# Tuning a minibinder against a bifidobacterial glutaredoxin

The target is a glutaredoxin from Bifidobacteriaceae, possibly one domain of the full protein.

Target sequence: MAKKLELFYKDDCPYCHKVMDFMDEHGISVEMCNVITDPANRERLLAVGGKGQVPCLFIDGEPLYESMDIIDFLAKEFSVDTTNGGASIGAGIGGGEAGGACSIDGDCH

Starting minibinder, 70 residues: SDAIQRFIQDALREVLRRGLTSEDELLRVFRRRYREYARRNGEGDISEEEFMYYYEYFRRWYRRIRRRAQ

Predicted starting complex, target first:
Amino acid sequence: MAKKLELFYKDDCPYCHKVMDFMDEHGISVEMCNVITDPANRERLLAVGGKGQVPCLFIDGEPLYESMDIIDFLAKEFSVDTTNGGASIGAGIGGGEAGGACSIDGDCH
Amino acid sequence: SDAIQRFIQDALREVLRRGLTSEDELLRVFRRRYREYARRNGEGDISEEEFMYYYEYFRRWYRRIRRRAQ
């Protein structure tokens, strides 16, 4: 049975972009939920996710935070081999191997 | 956050704020901000290949945003 996947994001988030680059490279599509342009997405992220940060992947409605954890999940779920670098487009930008997130209100870590 | 990631994010925010759309405009903003980043972080000249790697990352990100805004 396929899991329901929804990626909560904002446009100027580099970690969101990193997840989306990974998805594009490997032909992965999930439902995309912009938290800046759609207030319902913002409210759902805050109510269920609890942290107010992006990227956040909802897996059957349960939040998974941090860009590298999300990429690791997607790689396993879609049987993508990441052992030869694990790196995709943008590798080495923004701390390389470390995951990260941005607050929906601006700060990135 | 990584200084490289920050300068790219700042370049992205500038081109979006100013409504810039042409390749020449994107490249001009990106080159200027890269030089500022390099000066601030004590970095020397980089290879054309390295510069284009960062620019292509920036350009791909910009195009993703523009496609979704339609």

The site on the target combines an acidic loop (D11, D12), a helix (P14, Y15, H17, M20, D21, D24) and a glycine-rich loop around I93. The binder faces it with helices 1 and 3.

All structures and shifts in binding here are computed, not measured. Each candidate makes one change to the working design, the best design so far, and only improvements carry forward.

## Q9H

Problem: Binder Q9, in helix 1, hydrogen-bonds to the backbone of target D12. Will the target be bound less tightly after Q9H?

Solution: Yes, less tightly by prediction, so Q9 stays. No reliable bound arrangement emerges. Histidine's rigid ring probably cannot place a hydrogen-bond donor where glutamine's amide does.

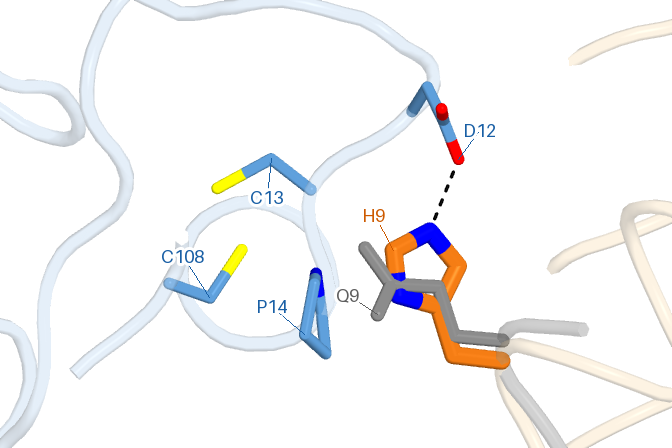
Q9H, with the old side chain gray, the new one orange, and target D12, C13, P14 and C108 blue. These views use one predicted model apiece and draw its polar contacts as dashes; the text counts only contacts that most of the models share.

## R60K

Problem: Binder R60, in helix 3, forms a salt bridge with target D21 and rests against target I89. Predict the direction in which R60K shifts affinity.

Solution: Upward; predicted affinity rises greatly, and R60K enters the working design. Lysine keeps the bridge but leaves I89. The binder shifts: its I8 and Q9 gain packing against target P14, while its Q5 loses that contact and a hydrogen bond to target Y15. The shorter cation may allow better seating.

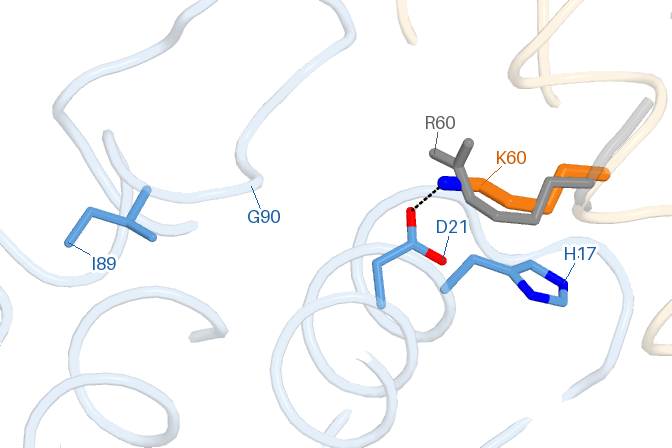
R60K beside target H17, D21, I89 and G90.

## V15A

Problem: Binder V15, in helix 1, makes no lasting target contact. Where does the V15A candidate land relative to the working design?

Solution: Below it, in the prediction. Alanine makes no lasting contact either, but the binder moves, its I8 leaving target P14 and its Y53 gaining backbone hydrogen bonds to target G90 and A91. Valine may support the binder's own packing.

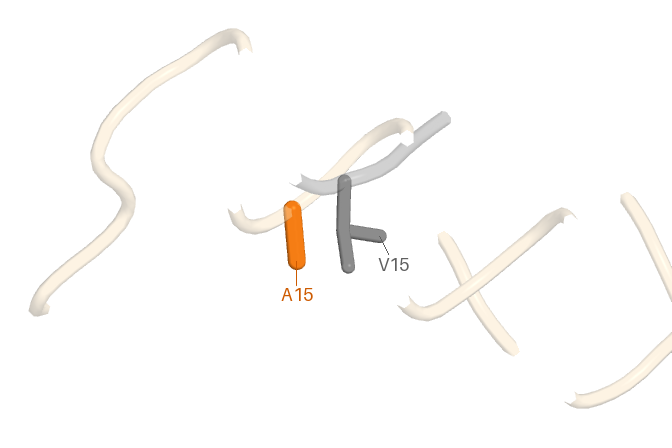
V15A, with no target residue near enough to draw.

## R6Q

Problem: Binder R6, in helix 1, only grazes target C108. Would you expect R6Q to loosen the binder's hold?

Solution: No, the modelled hold is about unchanged, and R6 stays. Glutamine touches and hydrogen-bonds to target D107, but such a bond may do little more than replace one to water.

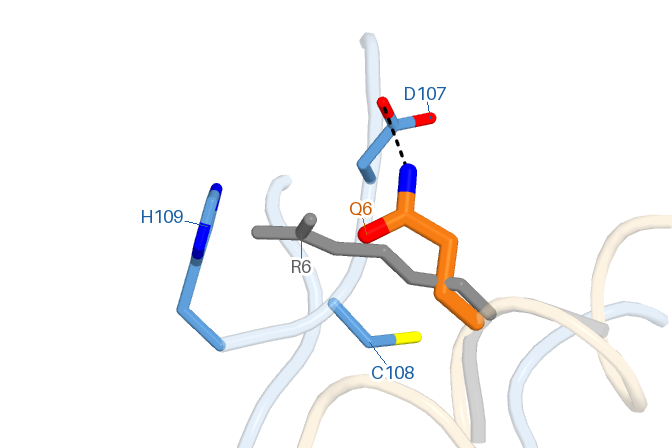
R6Q near target D107, C108 and H109.

## L16V

Problem: Binder L16, in helix 1, brushes target D11 and D12. If the L16V candidate were made, would it lose grip?

Solution: No, its expected grip stays about the same, and the change is not kept. Valine falls short of the target, and binder Q9 loses its bond to the target D12 backbone. Leucine probably contributes little to begin with.

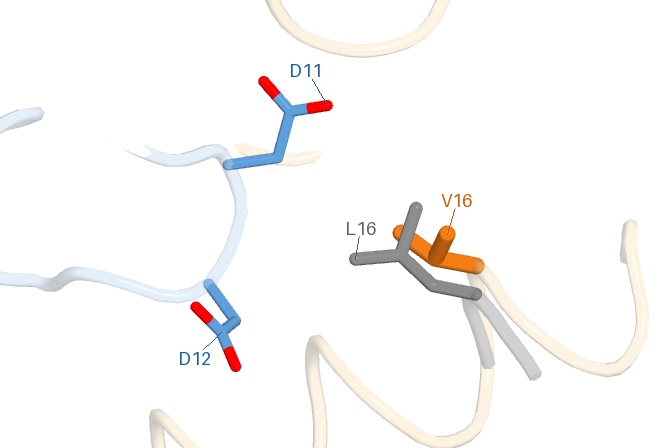
L16V opposite target D11 and D12.

## R64L

Problem: Binder R64, in helix 3, hydrogen-bonds to target H17, lies against target M20 and forms salt bridges with target D21 and D24. Does R64L give better affinity than the working design has?

Solution: No, predicted affinity is far poorer, with no dependable placement of the binder. Leucine offers neither charge nor side-chain hydrogen bonds, so this polar anchor is presumably lost.

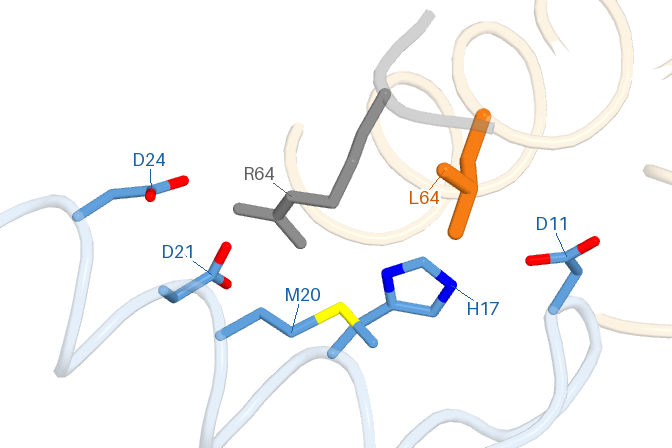
R64L among target D11, H17, M20, D21 and D24.

## S47D

Problem: Binder S47 sits in a loop, without persistent target contact. Will the target be bound less tightly after S47D?

Solution: Yes, less tightly as computed. Aspartate also stays off the target, yet helix 1 resettles: binder I4 meets target I93 while binder I8 leaves target P14. Extra negative charge may be unwelcome against an acidic site, but no direct contact explains the result.

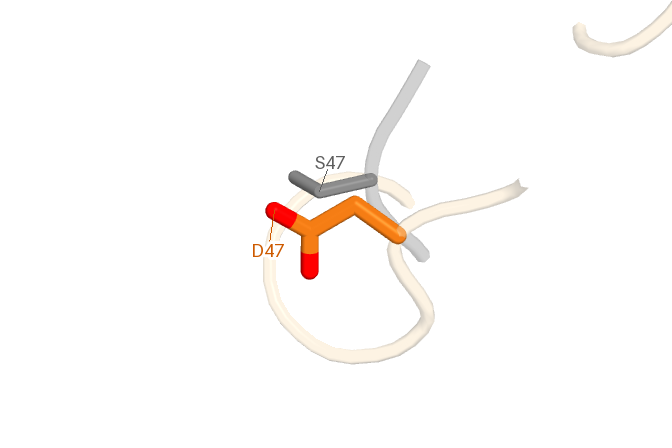
S47D, with no target residue within drawing distance.

## L16M

Problem: Binder L16 still only skims target D11 and D12. Predict the direction in which L16M shifts affinity.

Solution: Upward; affinity is predicted to rise, and L16M joins R60K in the working design. Methionine lies against both aspartates, and binder Q5 gains contact with target I93. A long, unbranched side chain probably reaches the acidic loop more easily than leucine or valine.

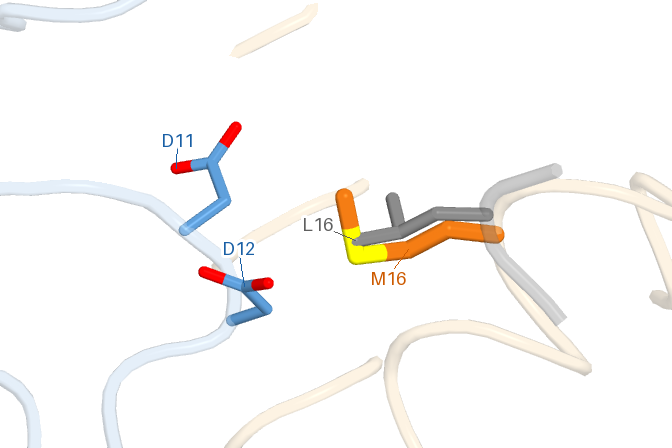
L16M beside target D11 and D12.

## R6Q with M16 present

Problem: Binder R6 now touches target D107 and forms a salt bridge with it. Where does R6Q land relative to this working design?

Solution: On par, by prediction, so R6 remains. Glutamine keeps contact with target D107 and hydrogen-bonds to it and to the backbone of target C108. These bonds seem to offset the lost bridge.

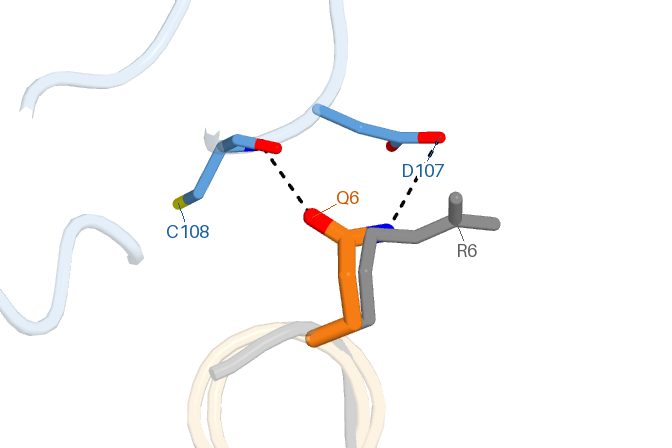
R6Q next to target D107 and C108.

## W61L

Problem: Binder W61, in helix 3, nestles among target P14, H17, K18 and I93 and hydrogen-bonds to target D21. Would you expect W61L to loosen the binder's hold?

Solution: Yes, the modelled hold loosens greatly. Leucine retains only target H17, and new contacts from binder Q5 and Y53 do not compensate. Tryptophan's broad ring probably spans the target's helix and glycine-rich loop as leucine cannot, while also supplying a hydrogen-bond donor.

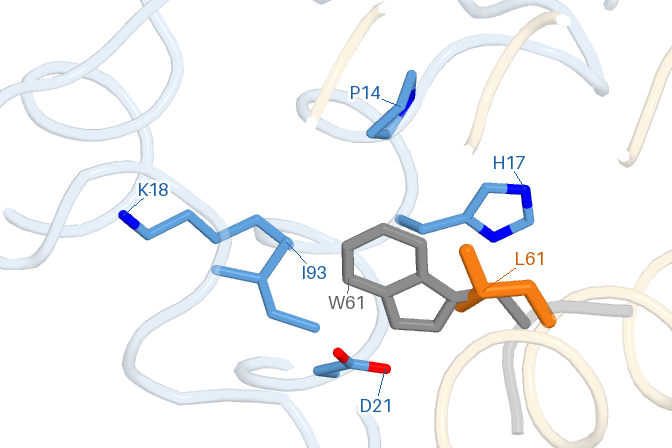
W61L among target P14, H17, K18, D21 and I93.

## I65L

Problem: Binder I65, in helix 3, rests on target D11 and H17. If the I65L candidate were made, would it lose grip?

Solution: Yes, its predicted grip loosens sharply, and the complex cannot be modelled with confidence. The two residues are isomers, so the position of the branch may matter, though the contacts do not show why the loss is so large.

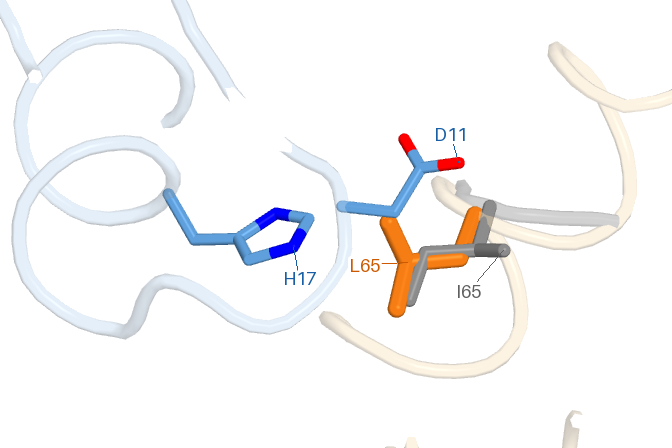
I65L laid onto the earlier design's pose, with target D11 and H17.

## D2Y

Problem: Binder D2, in the N-terminal loop, has no consistent target partner. Does D2Y give better affinity than the working design has?

Solution: No, computed affinity is about equal, and D2 stays. Tyrosine reaches target H109, but contact between two chain ends is probably too mobile to add much.

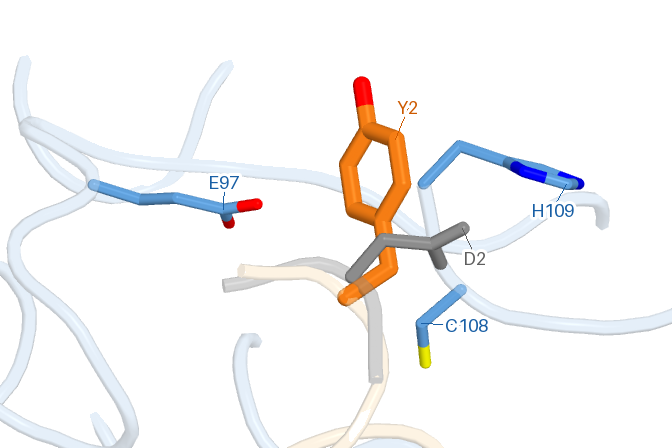
D2Y near target E97, C108 and H109.

## D2A

Problem: D2A instead trims this unpartnered binder side chain to a methyl group. Will the target be bound less tightly?

Solution: No, about equally tightly by prediction, and the change is dropped. Alanine grazes target Y15 and C108, while binder R6 loses its bridge to target D107. Neither that bridge nor the charge at binder position 2 appears essential.

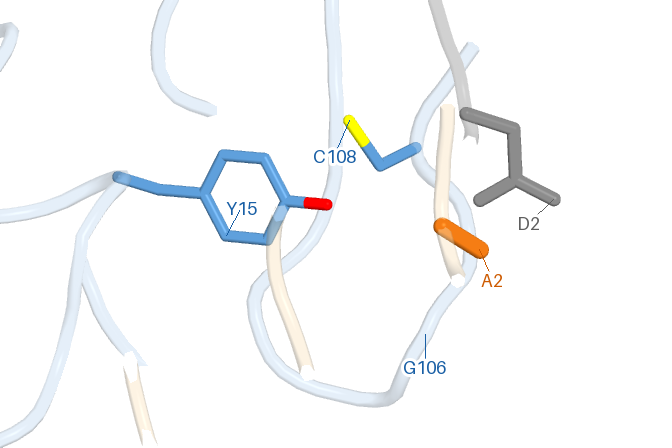
D2A near target Y15, G106 and C108.

## M16F

Problem: Binder M16 lies against target D11 and D12. Predict the direction in which M16F shifts affinity.

Solution: Downward; predicted affinity drops steeply. Phenylalanine makes no lasting contact, binder L12 leaves target D12, and binder Q5 leaves target I93. Valine also lacks contact yet matches leucine, so the bulky, rigid ring probably carries a further cost by disturbing how helix 1 sits.

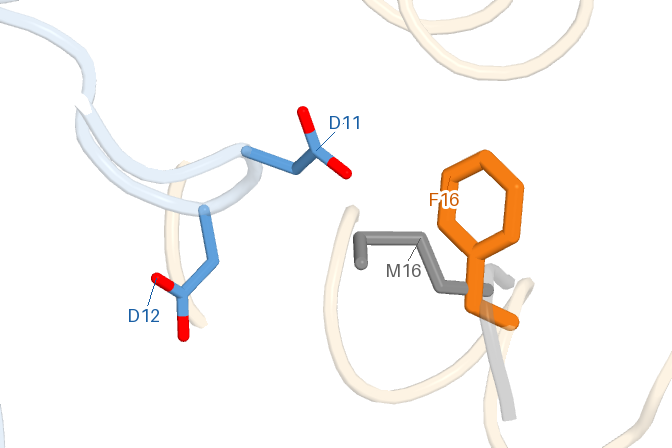
M16F opposite target D11 and D12.

## K60H

Problem: Binder K60 forms a salt bridge with target D21. Where does the K60H candidate land relative to the working design?

Solution: Far below it in the prediction, without a trustworthy bound structure. Histidine is short and mostly uncharged at neutral pH, so it probably cannot sustain the bridge that both lysine and arginine make.

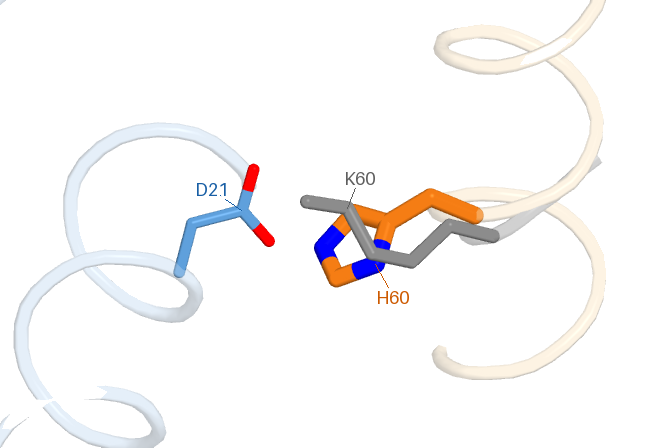
K60H laid onto the earlier design's pose, with target D21.

## Q5M

Problem: Binder Q5, in helix 1, leans on target Y15 and I93. Would you expect Q5M to loosen the binder's hold?

Solution: No, it tightens the modelled hold, and Q5M enters the working design. Methionine keeps both partners and adds target P14 and G94. Elsewhere, binder K60 gains packing against target D21, while binder M16 leaves target D11. The largely nonpolar patch around target P14 probably suits a thioether better than an amide, which must shed water to be buried.

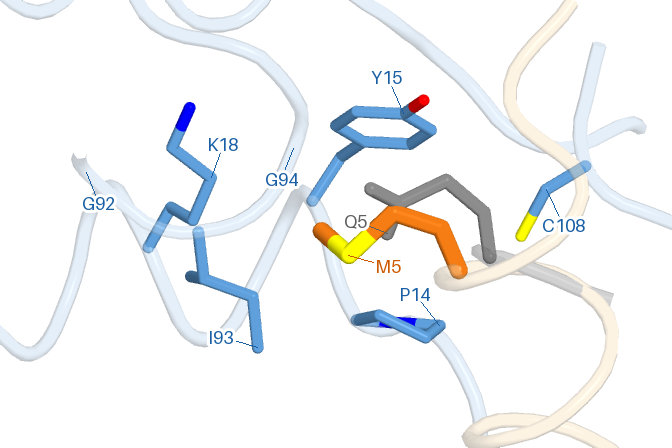
Q5M among target P14, Y15, I93 and G94.

## Q9K

Problem: Binder Q9 now hydrogen-bonds to the backbone of target D12, G106 and C108, and packs against target P14 and C108. If the Q9K candidate were made, would it lose grip?

Solution: Yes, its expected grip is far looser, and its placement is uncertain. Glutamine's amide both donates and accepts hydrogen bonds, whereas lysine only donates. Together with Q9H, this suggests that the amide's particular geometry matters.

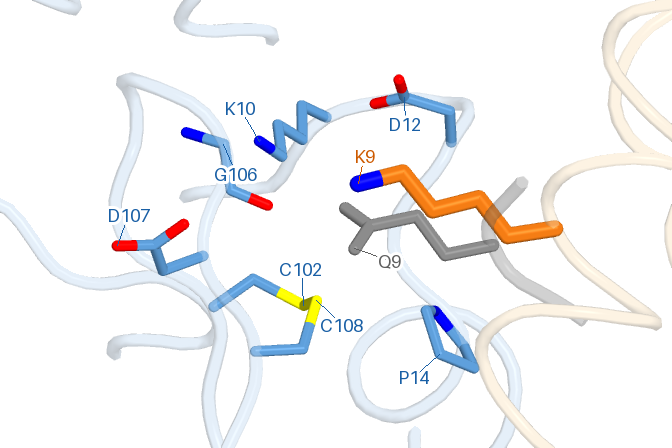
Q9K among target K10, D12, P14, G106, D107 and C108.

## I8T

Problem: Binder I8, in helix 1, sits against target I93. Does I8T give better affinity than the working design has?

Solution: No, computed affinity is far poorer. Threonine loses the contact, binder M5 leaves target G94, and binder Q9 parts from target P14 and G106, despite some gains elsewhere. The smaller, polar side chain probably weakens the hydrophobic cluster that positions helix 1.

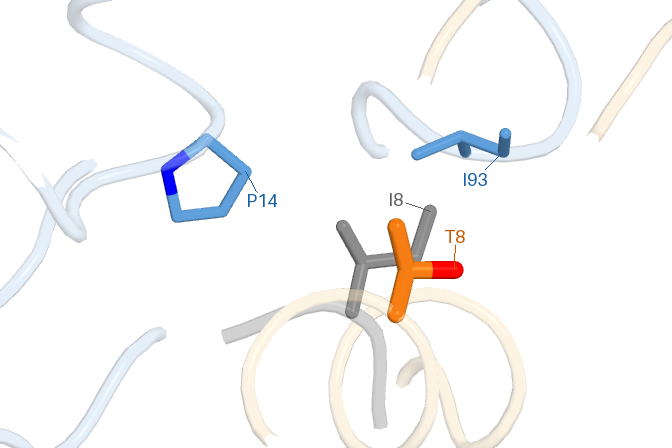
I8T beside target P14 and I93.

## D2S

Problem: Binder D2 now lightly brushes target Y15, G94 and G95. Will the target be bound less tightly after D2S?

Solution: Yes, far less tightly by prediction, and no convincing complex emerges. Such faint contacts do not explain this, especially as tyrosine and alanine are tolerated here, albeit in the design without Q5M.

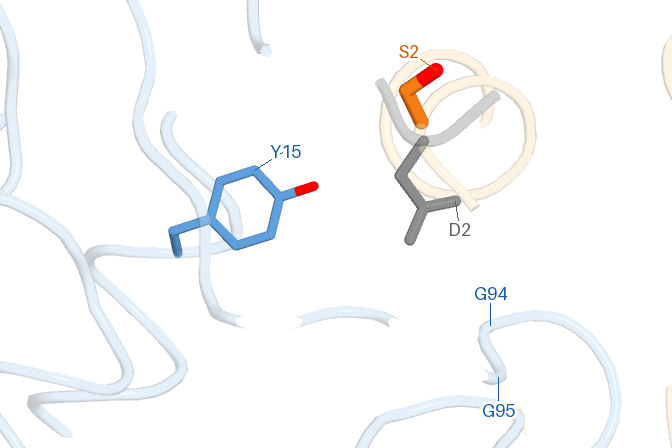
D2S near target Y15, G94 and G95.

## The design with Q5M, L16M and R60K

The best design overall carries these three changes. It is predicted to bind far better than the start, and its interface is modelled with confidence.

Final sequence: SDAIMRFIQDALREVMRRGLTSEDELLRVFRRRYREYARRNGEGDISEEEFMYYYEYFRKWYRRIRRRAQ

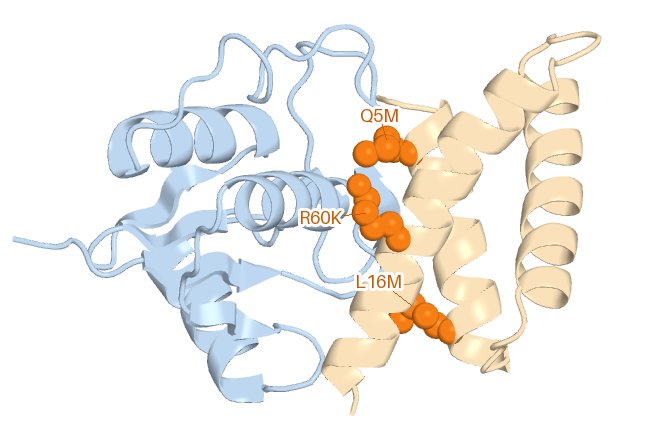
The final complex, with the target pale blue, the binder pale orange and the side chains from Q5M, L16M and R60K as orange spheres.

## What this target wants from a binder

Around target P14, Y15 and I93, the predictions favor nonpolar cover: methionine at binder position 5, isoleucine at 8 and tryptophan at 61. Opposite the target helix's aspartates they favor cations, with binder K60 pairing with target D21 and binder R64 with both D21 and D24. Along the acidic loop, they favor glutamine at binder position 9 for backbone hydrogen bonds, flexible methionine at 16 and isoleucine at 65.

On the binder, the predictions argue against replacing the amide at 9, removing charge at 60 or 64, shrinking 8 or 61, and putting phenylalanine at 16 or even leucine at 65. Added peripheral contacts from positions 2 and 6 bring no predicted gain. Nor is a residue free to vary just because it scarcely meets the target: V15A, S47D and D2S all lower predicted affinity.